# Fitting a nanobody to a winged helix domain

Our target is an ArnR1-like winged helix-turn-helix domain-containing protein from Nitrososphaerota.

Target sequence: MSKHQYRSEMGIISDILRVVLDCDRHGTIISSISRSANLSHYTAIEKCQKLIDFGLMKSTNDGRTRTFTITEKGIHFFQELQKFLETVQEIKIRY

Starting nanobody, numbered sequentially: QVQLQESGGGLVQPGGSLRLSCAASGTIFSSYLVGWYRQAPGKERELVASITRSGTITYAESVEGRFTISRDNVKNTLYLQMNSLKPEDTAMYYCRDYKYNSWGQGTQVTVSS

Backbone model:
């Protein structure tokens, strides 16, 4: 059935931001986010909208395609999130 | 895997300038995010500046307007131009590649009269 492991909310957010960070200046579309972050289409839309509401991401729509890009605040958040996740990993290794 | 080597540190008087370089080997600098960090004695390592694959740049508030990050994908090198240096900028400076989660060995910057 599924080989994916359970992810925390922060893990999901990290994966979404990483996918959007890895785009060129044209941005990333929802299907790419859904696929690369291993999310249902509905969940990807919901999480991306939440990230937009917090100012970590933005989207543009040219009437045909909605694309997502990360903001400067989003990059800062991603970096702090990586520091936090690394700390959690180190604690697990010790135990 | 990428190996990172910082250079360009040294001793400089307040108000002076230094240019740090970070050369990558083993593979190309293809990371979605690369940056410069620094660590002063007794302090935690802190972000100084970062740049994304698309060219979006972030600076720590303490260095904004004085430091400039850039990357040269042909030379596979990340730079940090540091102007108007202050004693508070004294630290070991490291580059980081988030794709490979790699750090360099560091280069010492010392600002004193």
């Amino acid at each position: 059935m599924s080989k994916h492991q359970y992810r925390s909310e922060m893990g999901i957010i990290s994966d979404i931001l990483r996918v959007v960070l890895d785009c060129d200046r044209h941005g990333t579309i929802i299907s790419s986010i859904s696929r690369s972050a291993n999310l249902s289409h509905y969940t990807a839309i919901e999480k991306c909208q939440k990230l937009i509401d917090f100012g970590l991401m933005k989207s543009t729509n040219d009437g045909r395609t909605r694309t997502f890009t990360i903001t400067e605040k989003g990059i800062h958040f991603f970096q702090e999130l990586q520091k936090f996740l690394e700390t959690v990993q180190e604690i697990k290794i010790r135990y | 895997q990428v190996q990172l080597q910082e250079s360009g540190g040294g001793l400089v008087q307040p108000g002076g300038s230094l240019r740090l370089s970070c050369a990558a080997s083993g593979t190309i600098f293809s990371s979605y995010l690369v940056g410069w960090y620094r660590q002063a004695p007794g302090k935690e390592r802190e972000l100084v500046a970062s740049i994304t694959r698309s060219g979006t740049i972030t600076y720590a508030e303490s260095v904004e307007g004085r430091f400039t990050i850039s990357r040269d994908n042909v030379k596979n090198t990340l730079y940090l131009q540091m102007n108007s240096l202050k004693p508070e900028d004294t630290a070991m400076y490291y580059c980081r590649d988030y794709k490979y989660n790699s750090w360099g060995q560091g280069t010492q910057v010392t600002v004193s009269s």

Nothing here has been made or tested, so every structure and binding effect is a prediction.

## The helical face around target F78 and Q79

We begin with S54D+Y98E, and computed binding goes down sharply. In the starting nanobody, our current lead, Y98 of CDR3 rests against target Q79 and Q82, while S54 of CDR2 skims the loop holding target D24. The edited design cannot be placed reliably. Losing the ring could be costly, as could putting an acid near D24.

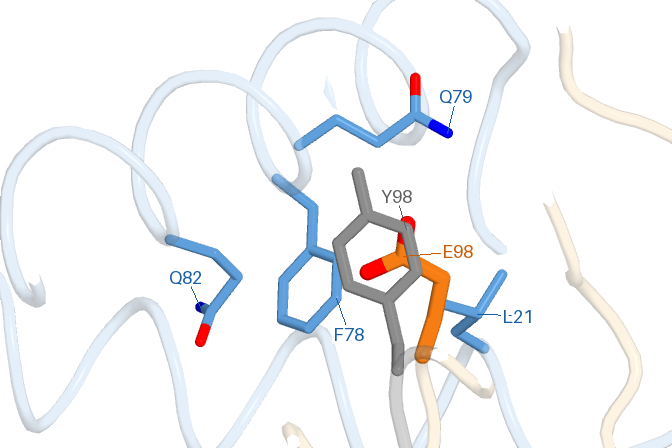
Y98E beside target F78, Q79 and Q82, with the old side chain gray, the new one orange and target residues blue. Here and below, any dashes link polar atoms that lie close in one sampled model; some don't hold up in repeat predictions, and the text doesn't count them.

Next is Y32P+T58L, which leaves predicted affinity about level, so we keep the current lead. In CDR1, Y32 lies against target R18, L21, D22 and F78, and proline retains only L21 and D22. Meanwhile L58 in CDR2 settles onto target E72, I75 and H76, a patch threonine hardly reaches. Perhaps a loss and a gain cancel.

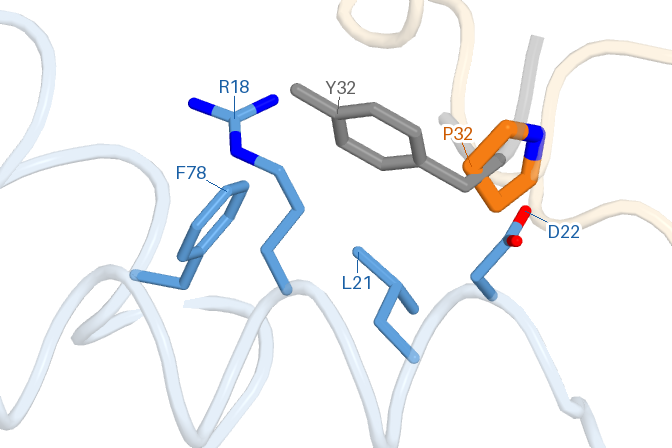
Y32P with target R18, L21, D22 and F78.

What about S50A? It is expected to hurt. This CDR2 serine forms a hydrogen bond with target Q79, and alanine lacks the necessary hydroxyl. That is the likely cause, although the new pose is uncertain.

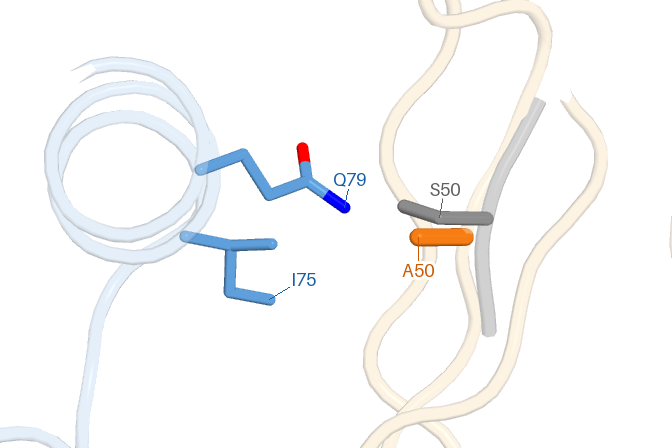
S50A near target I75 and Q79.

## CDR1 and target R18, L21 and D22

With Y32I, predicted affinity falls. We have no dependable picture of the new contacts, but on this background a shorter, branched side chain may pay a price for not spanning target R18, L21, D22 and F78 as tyrosine does.

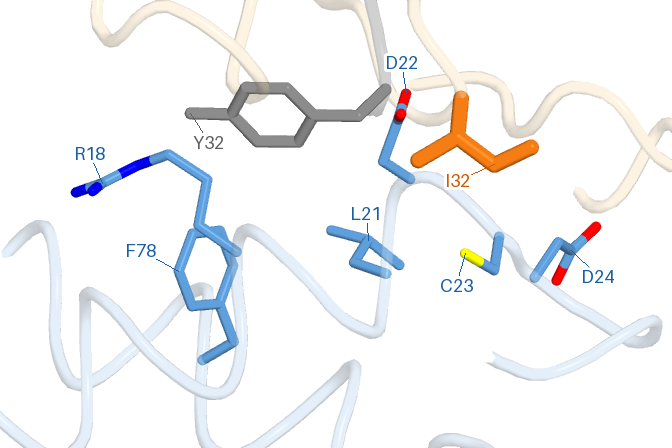
Y32I among target R18, L21, D22 and F78.

Y32R, at the same spot, underperforms by a wide margin in silico. You might imagine arginine pairing with target D22, yet no convincing complex emerges. Target R18 is positive and L21 and F78 are hydrophobic, so the patch as a whole may disfavor a positive charge.

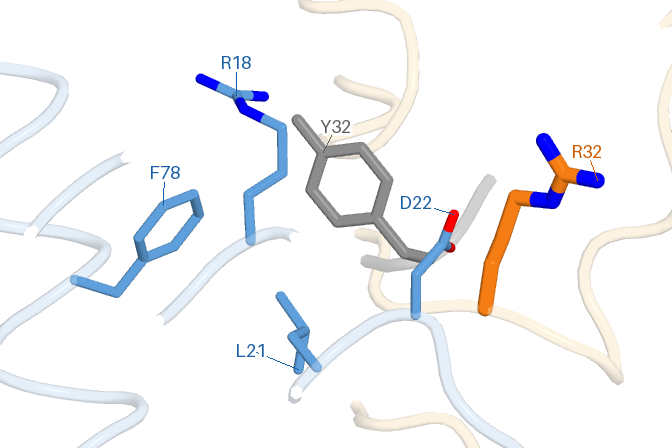
Y32R facing target R18, L21, D22 and F78.

## CDR2 and its CDR1 neighbors, from target D22 to H76

Now take S50Y+R53S, which is expected to reduce affinity greatly. It removes both the serine that bonds to target Q79 and the arginine that forms a salt bridge with target D22. Tyrosine may also be too bulky here, though without a trustworthy pose we cannot tell.

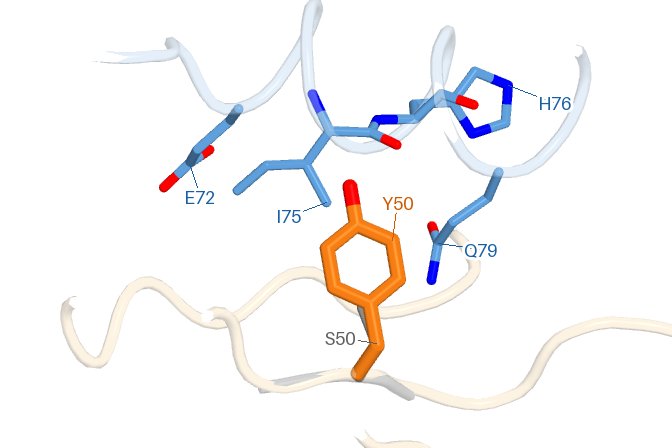
S50Y laid onto the earlier design's pose, near target I75, H76 and Q79.

With R53K+T56I, computed binding goes up, and this design becomes the current lead. K53 preserves the salt bridge to target D22 and also lies against that residue. I56 meets target I75, as threonine does, but offers a more hydrophobic surface. Either edit could explain the gain, which comes even as framework L47 loses contact with target Q79.

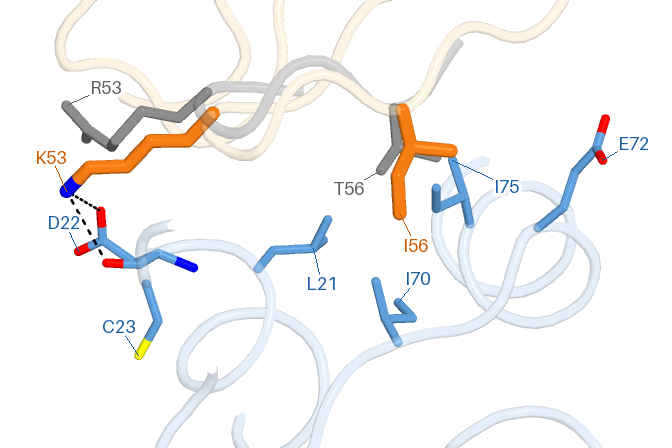
R53K+T56I with target L21, D22, I70, E72 and I75.

On that background, Y32K+T52L sends predicted affinity steeply down, and the binding mode becomes unclear. Again a positive charge replaces the ring near target R18. T52 sits against target L21 and I75, where leucine would suit the chemistry but might not fit.

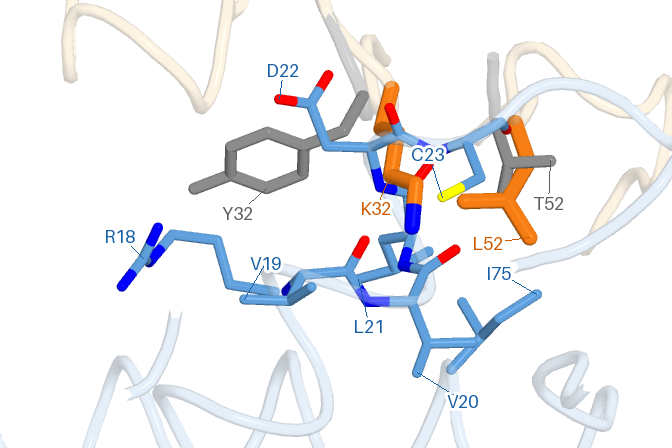
Y32K+T52L overlaid on the earlier pose, with target R18, L21, D22 and I75.

Y32R+S54T is likewise expected to hurt badly. In the current lead, S54 nestles against target D24 and R25, and we cannot say where threonine ends up. Since Y32R alone is already very costly in the starting design, we learn little about S54T.

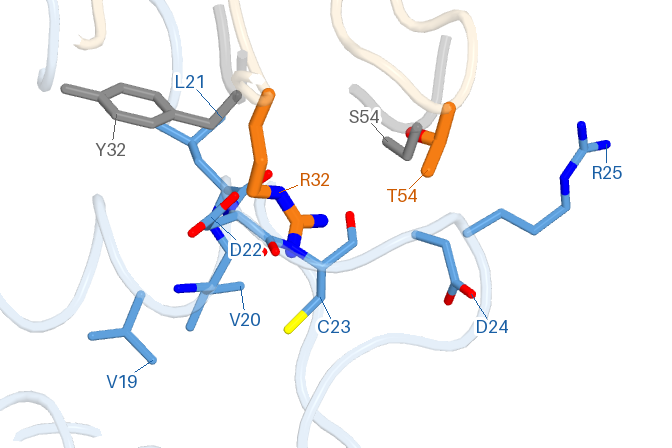
Y32R+S54T superimposed on the earlier pose, with target L21, D22, D24 and R25.

For Y32S+I56V, computed binding goes down. V56 still reaches target I75 and adds E72, but S32 only grazes target D22, giving up tyrosine's broad contact. The binder's K53 also loses its salt bridge to D22. Notice that edits can disturb a residue they leave unchanged.

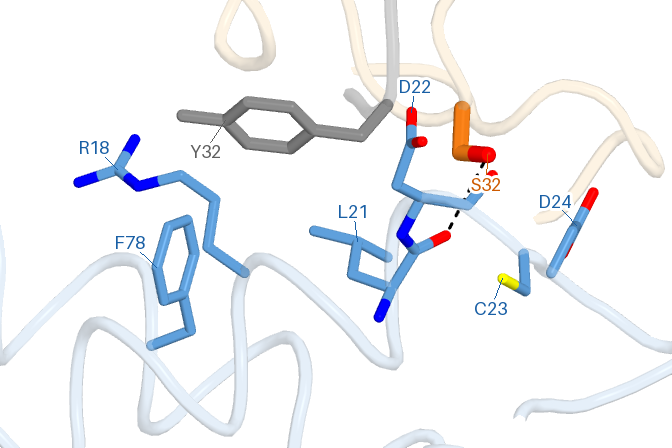
Y32S alongside target R18, L21, D22 and F78.

Now T58L on its own: predicted affinity rises, and the edit joins the current lead. Here threonine leans only on target H76, whereas leucine extends across E72, I75 and H76. This time we can credit a single edit, and wider nonpolar coverage of the helix is the probable reason.

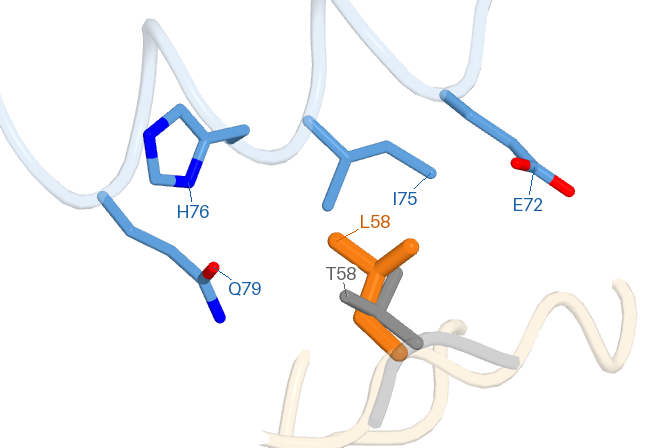
T58L beside target E72, I75 and H76.

Y32L+S50D underperforms heavily in silico and yields no reliable arrangement. Leucine may cover less of the patch between target R18 and F78 than tyrosine does. Aspartate replaces the hydroxyl bonded to target Q79 with a charge that could be expensive to bury.

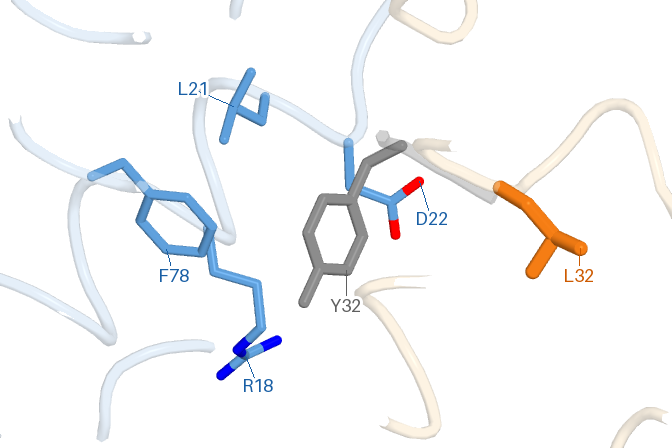
Y32L placed on the earlier pose, with target R18, L21, D22 and F78.

One step along CDR1, L33Y is expected to reduce affinity. Leucine rests on target F78 and Q79. Tyrosine keeps F78, reaches target L21, and makes a hydrogen bond to Q79 and a backbone hydrogen bond with target D22. But its neighbor Y32 loses target R18, L21 and F78. The adjacent rings may compete for one surface, so new bonds need not mean a net gain.

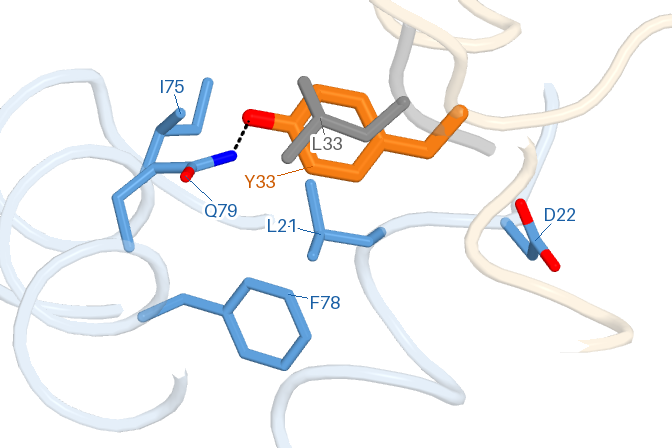
L33Y among target L21, D22, F78 and Q79.

Change both neighbors with Y32F+L33D, and predicted affinity falls a long way. Phenylalanine keeps the ring that covers target L21 and F78, so it looks like the milder edit. Aspartate would put a charge where L33 meets hydrophobic F78. That makes it the likelier culprit, though the pose is unresolved and neither edit is tested alone.

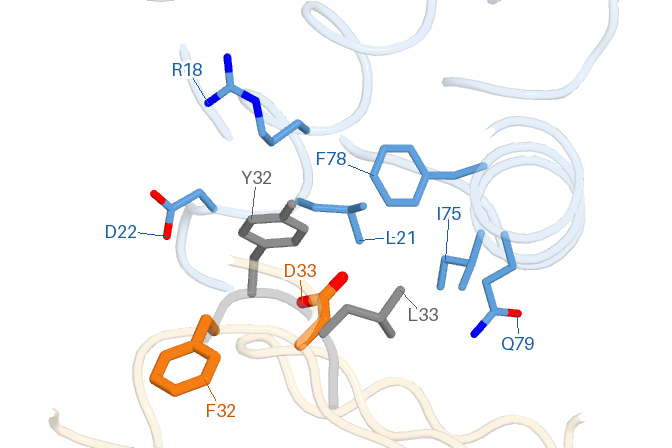
Y32F+L33D set onto the earlier pose, with target R18, L21, D22, F78 and Q79.

L58I makes little difference to computed binding, and leucine stays. Isoleucine holds on to target I75 and H76 but lets go of E72, which suggests that this contact is dispensable.

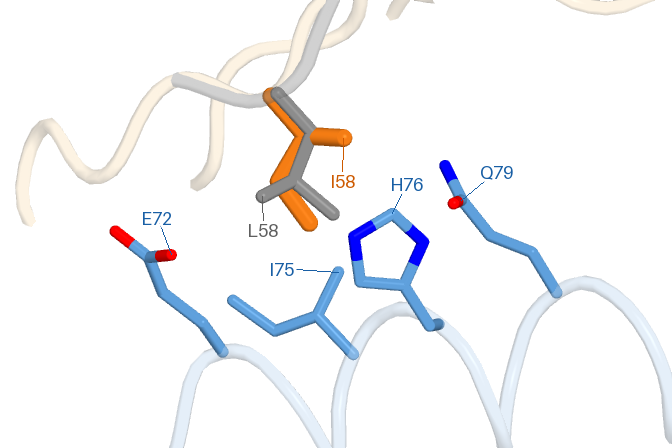
L58I next to target E72, I75 and H76.

Y32I+T52S outperforms the current lead in silico and takes its place. I32 keeps target R18, L21 and D22 but gives up F78, while S52 only brushes target L21 and I75, where threonine sits snugly. The new contacts appear elsewhere on the binder: L33 reaches target I75, K53 bonds to the backbone of target D22, and Y98 makes a backbone hydrogen bond with target R18. Recall that Y32I alone is expected to hurt the starting design. Two smaller side chains may let the loops settle together, or the CDR2 edits we already carry may change what fits at position 32.

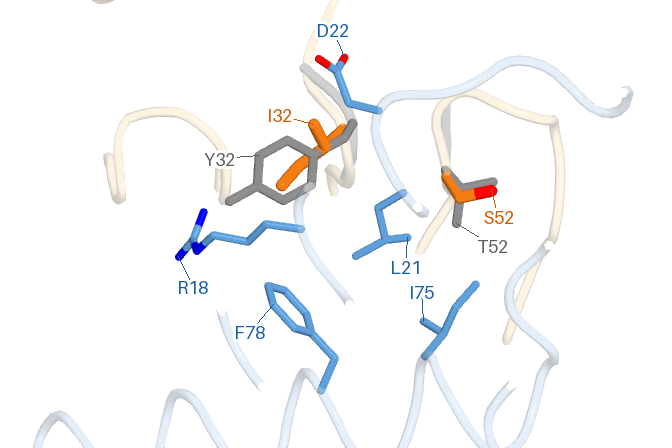
Y32I+T52S with target R18, L21, D22, I75 and F78.

## CDR3 between target R18 and E86

Turning to Y98S, we see computed binding go down sharply. In the current lead, this tyrosine spreads over target F78, Q79 and Q82, besides making its backbone bond with R18. The serine design has no dependable pose, probably because so small a side chain cannot replace the ring against the helix.

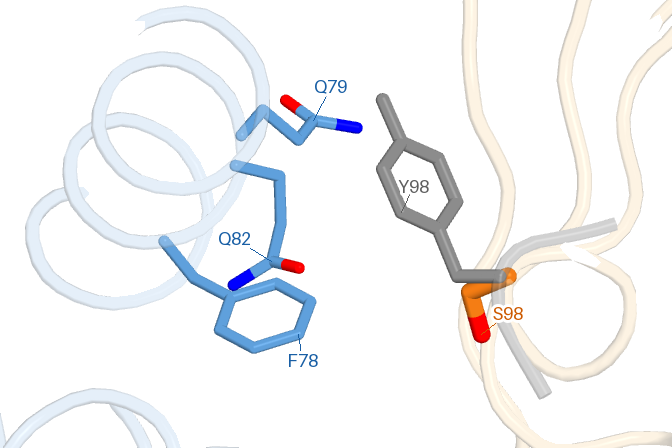
Y98S facing target F78, Q79 and Q82.

I57L+N101S is expected to hurt. Both positions lie at the rim. In CDR2, residue 57 just skims target E72 before and after, while in CDR3, residue 101 trades a faint contact with target E86 for one with R18. Framework L47 even regains target Q79. These contacts do not explain the loss.

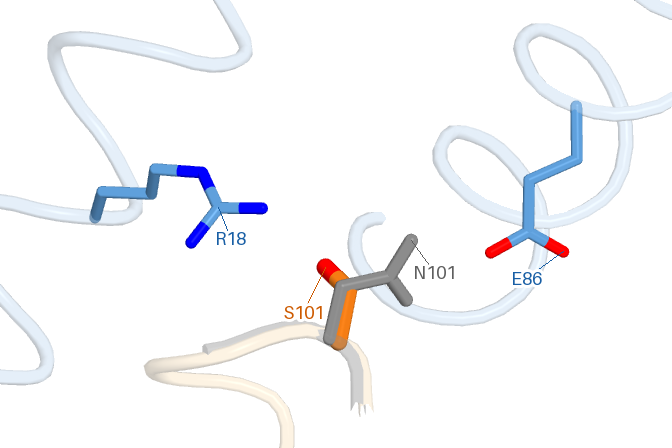
N101S with target R18 and E86.

With S52K+Y98H, predicted affinity falls steeply, and the complex cannot be modelled with confidence. Lysine brings length and charge to a spot beside hydrophobic target L21 and I75. Histidine offers target F78, Q79 and Q82 a smaller, more polar ring than tyrosine. Either edit, or both, could be responsible.

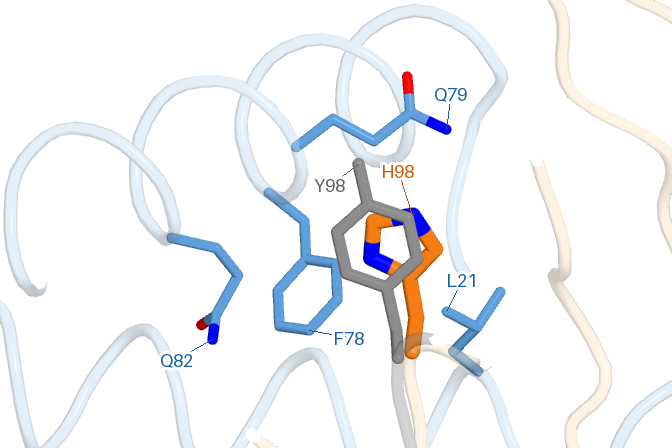
Y98H near target L21, F78, Q79 and Q82.

## The interface as a whole

Our best design overall carries Y32I+T52S+R53K+T56I+T58L. It outperforms the starting nanobody by a wide margin in silico, and we have moderate confidence in its predicted interface.

Final sequence: QVQLQESGGGLVQPGGSLRLSCAASGTIFSSILVGWYRQAPGKERELVASISKSGIILYAESVEGRFTISRDNVKNTLYLQMNSLKPEDTAMYYCRDYKYNSWGQGTQVTVSS

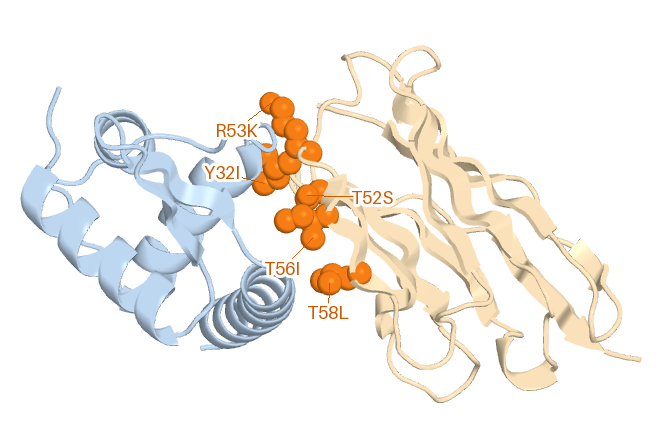
The whole final complex, with the target pale blue, the binder pale orange and the side chains that differ from the start as orange spheres.

So what does this target want from a binder? The predictions favor broad, largely nonpolar coverage of the helix running from target E72 to Q82. On the binder, that means tyrosine at 98, leucine at 33, isoleucine at 56, and leucine or isoleucine at 58. Among these sits serine at 50, whose hydroxyl bonds to target Q79.

Around that core, the predictions favor matched charges. Lysine at 53 pairs with target D22, while the binder's E44 and R96 pair with target K83 and E86, although no edit tests those last two bridges. Serine remains at 54, beside target D24 and R25. Position 32 depends on its surroundings: tyrosine is preferred to isoleucine at the start, but isoleucine fares well alongside serine at 52 and the other CDR2 edits.

The predictions argue against a positive charge at 32, a second tyrosine at 33, losing the hydroxyl at 50 and shrinking the ring at 98. Acids at 33, 50, 54 or 98 and large side chains at 52 also look unfavorable, though we see them only in combination with other edits.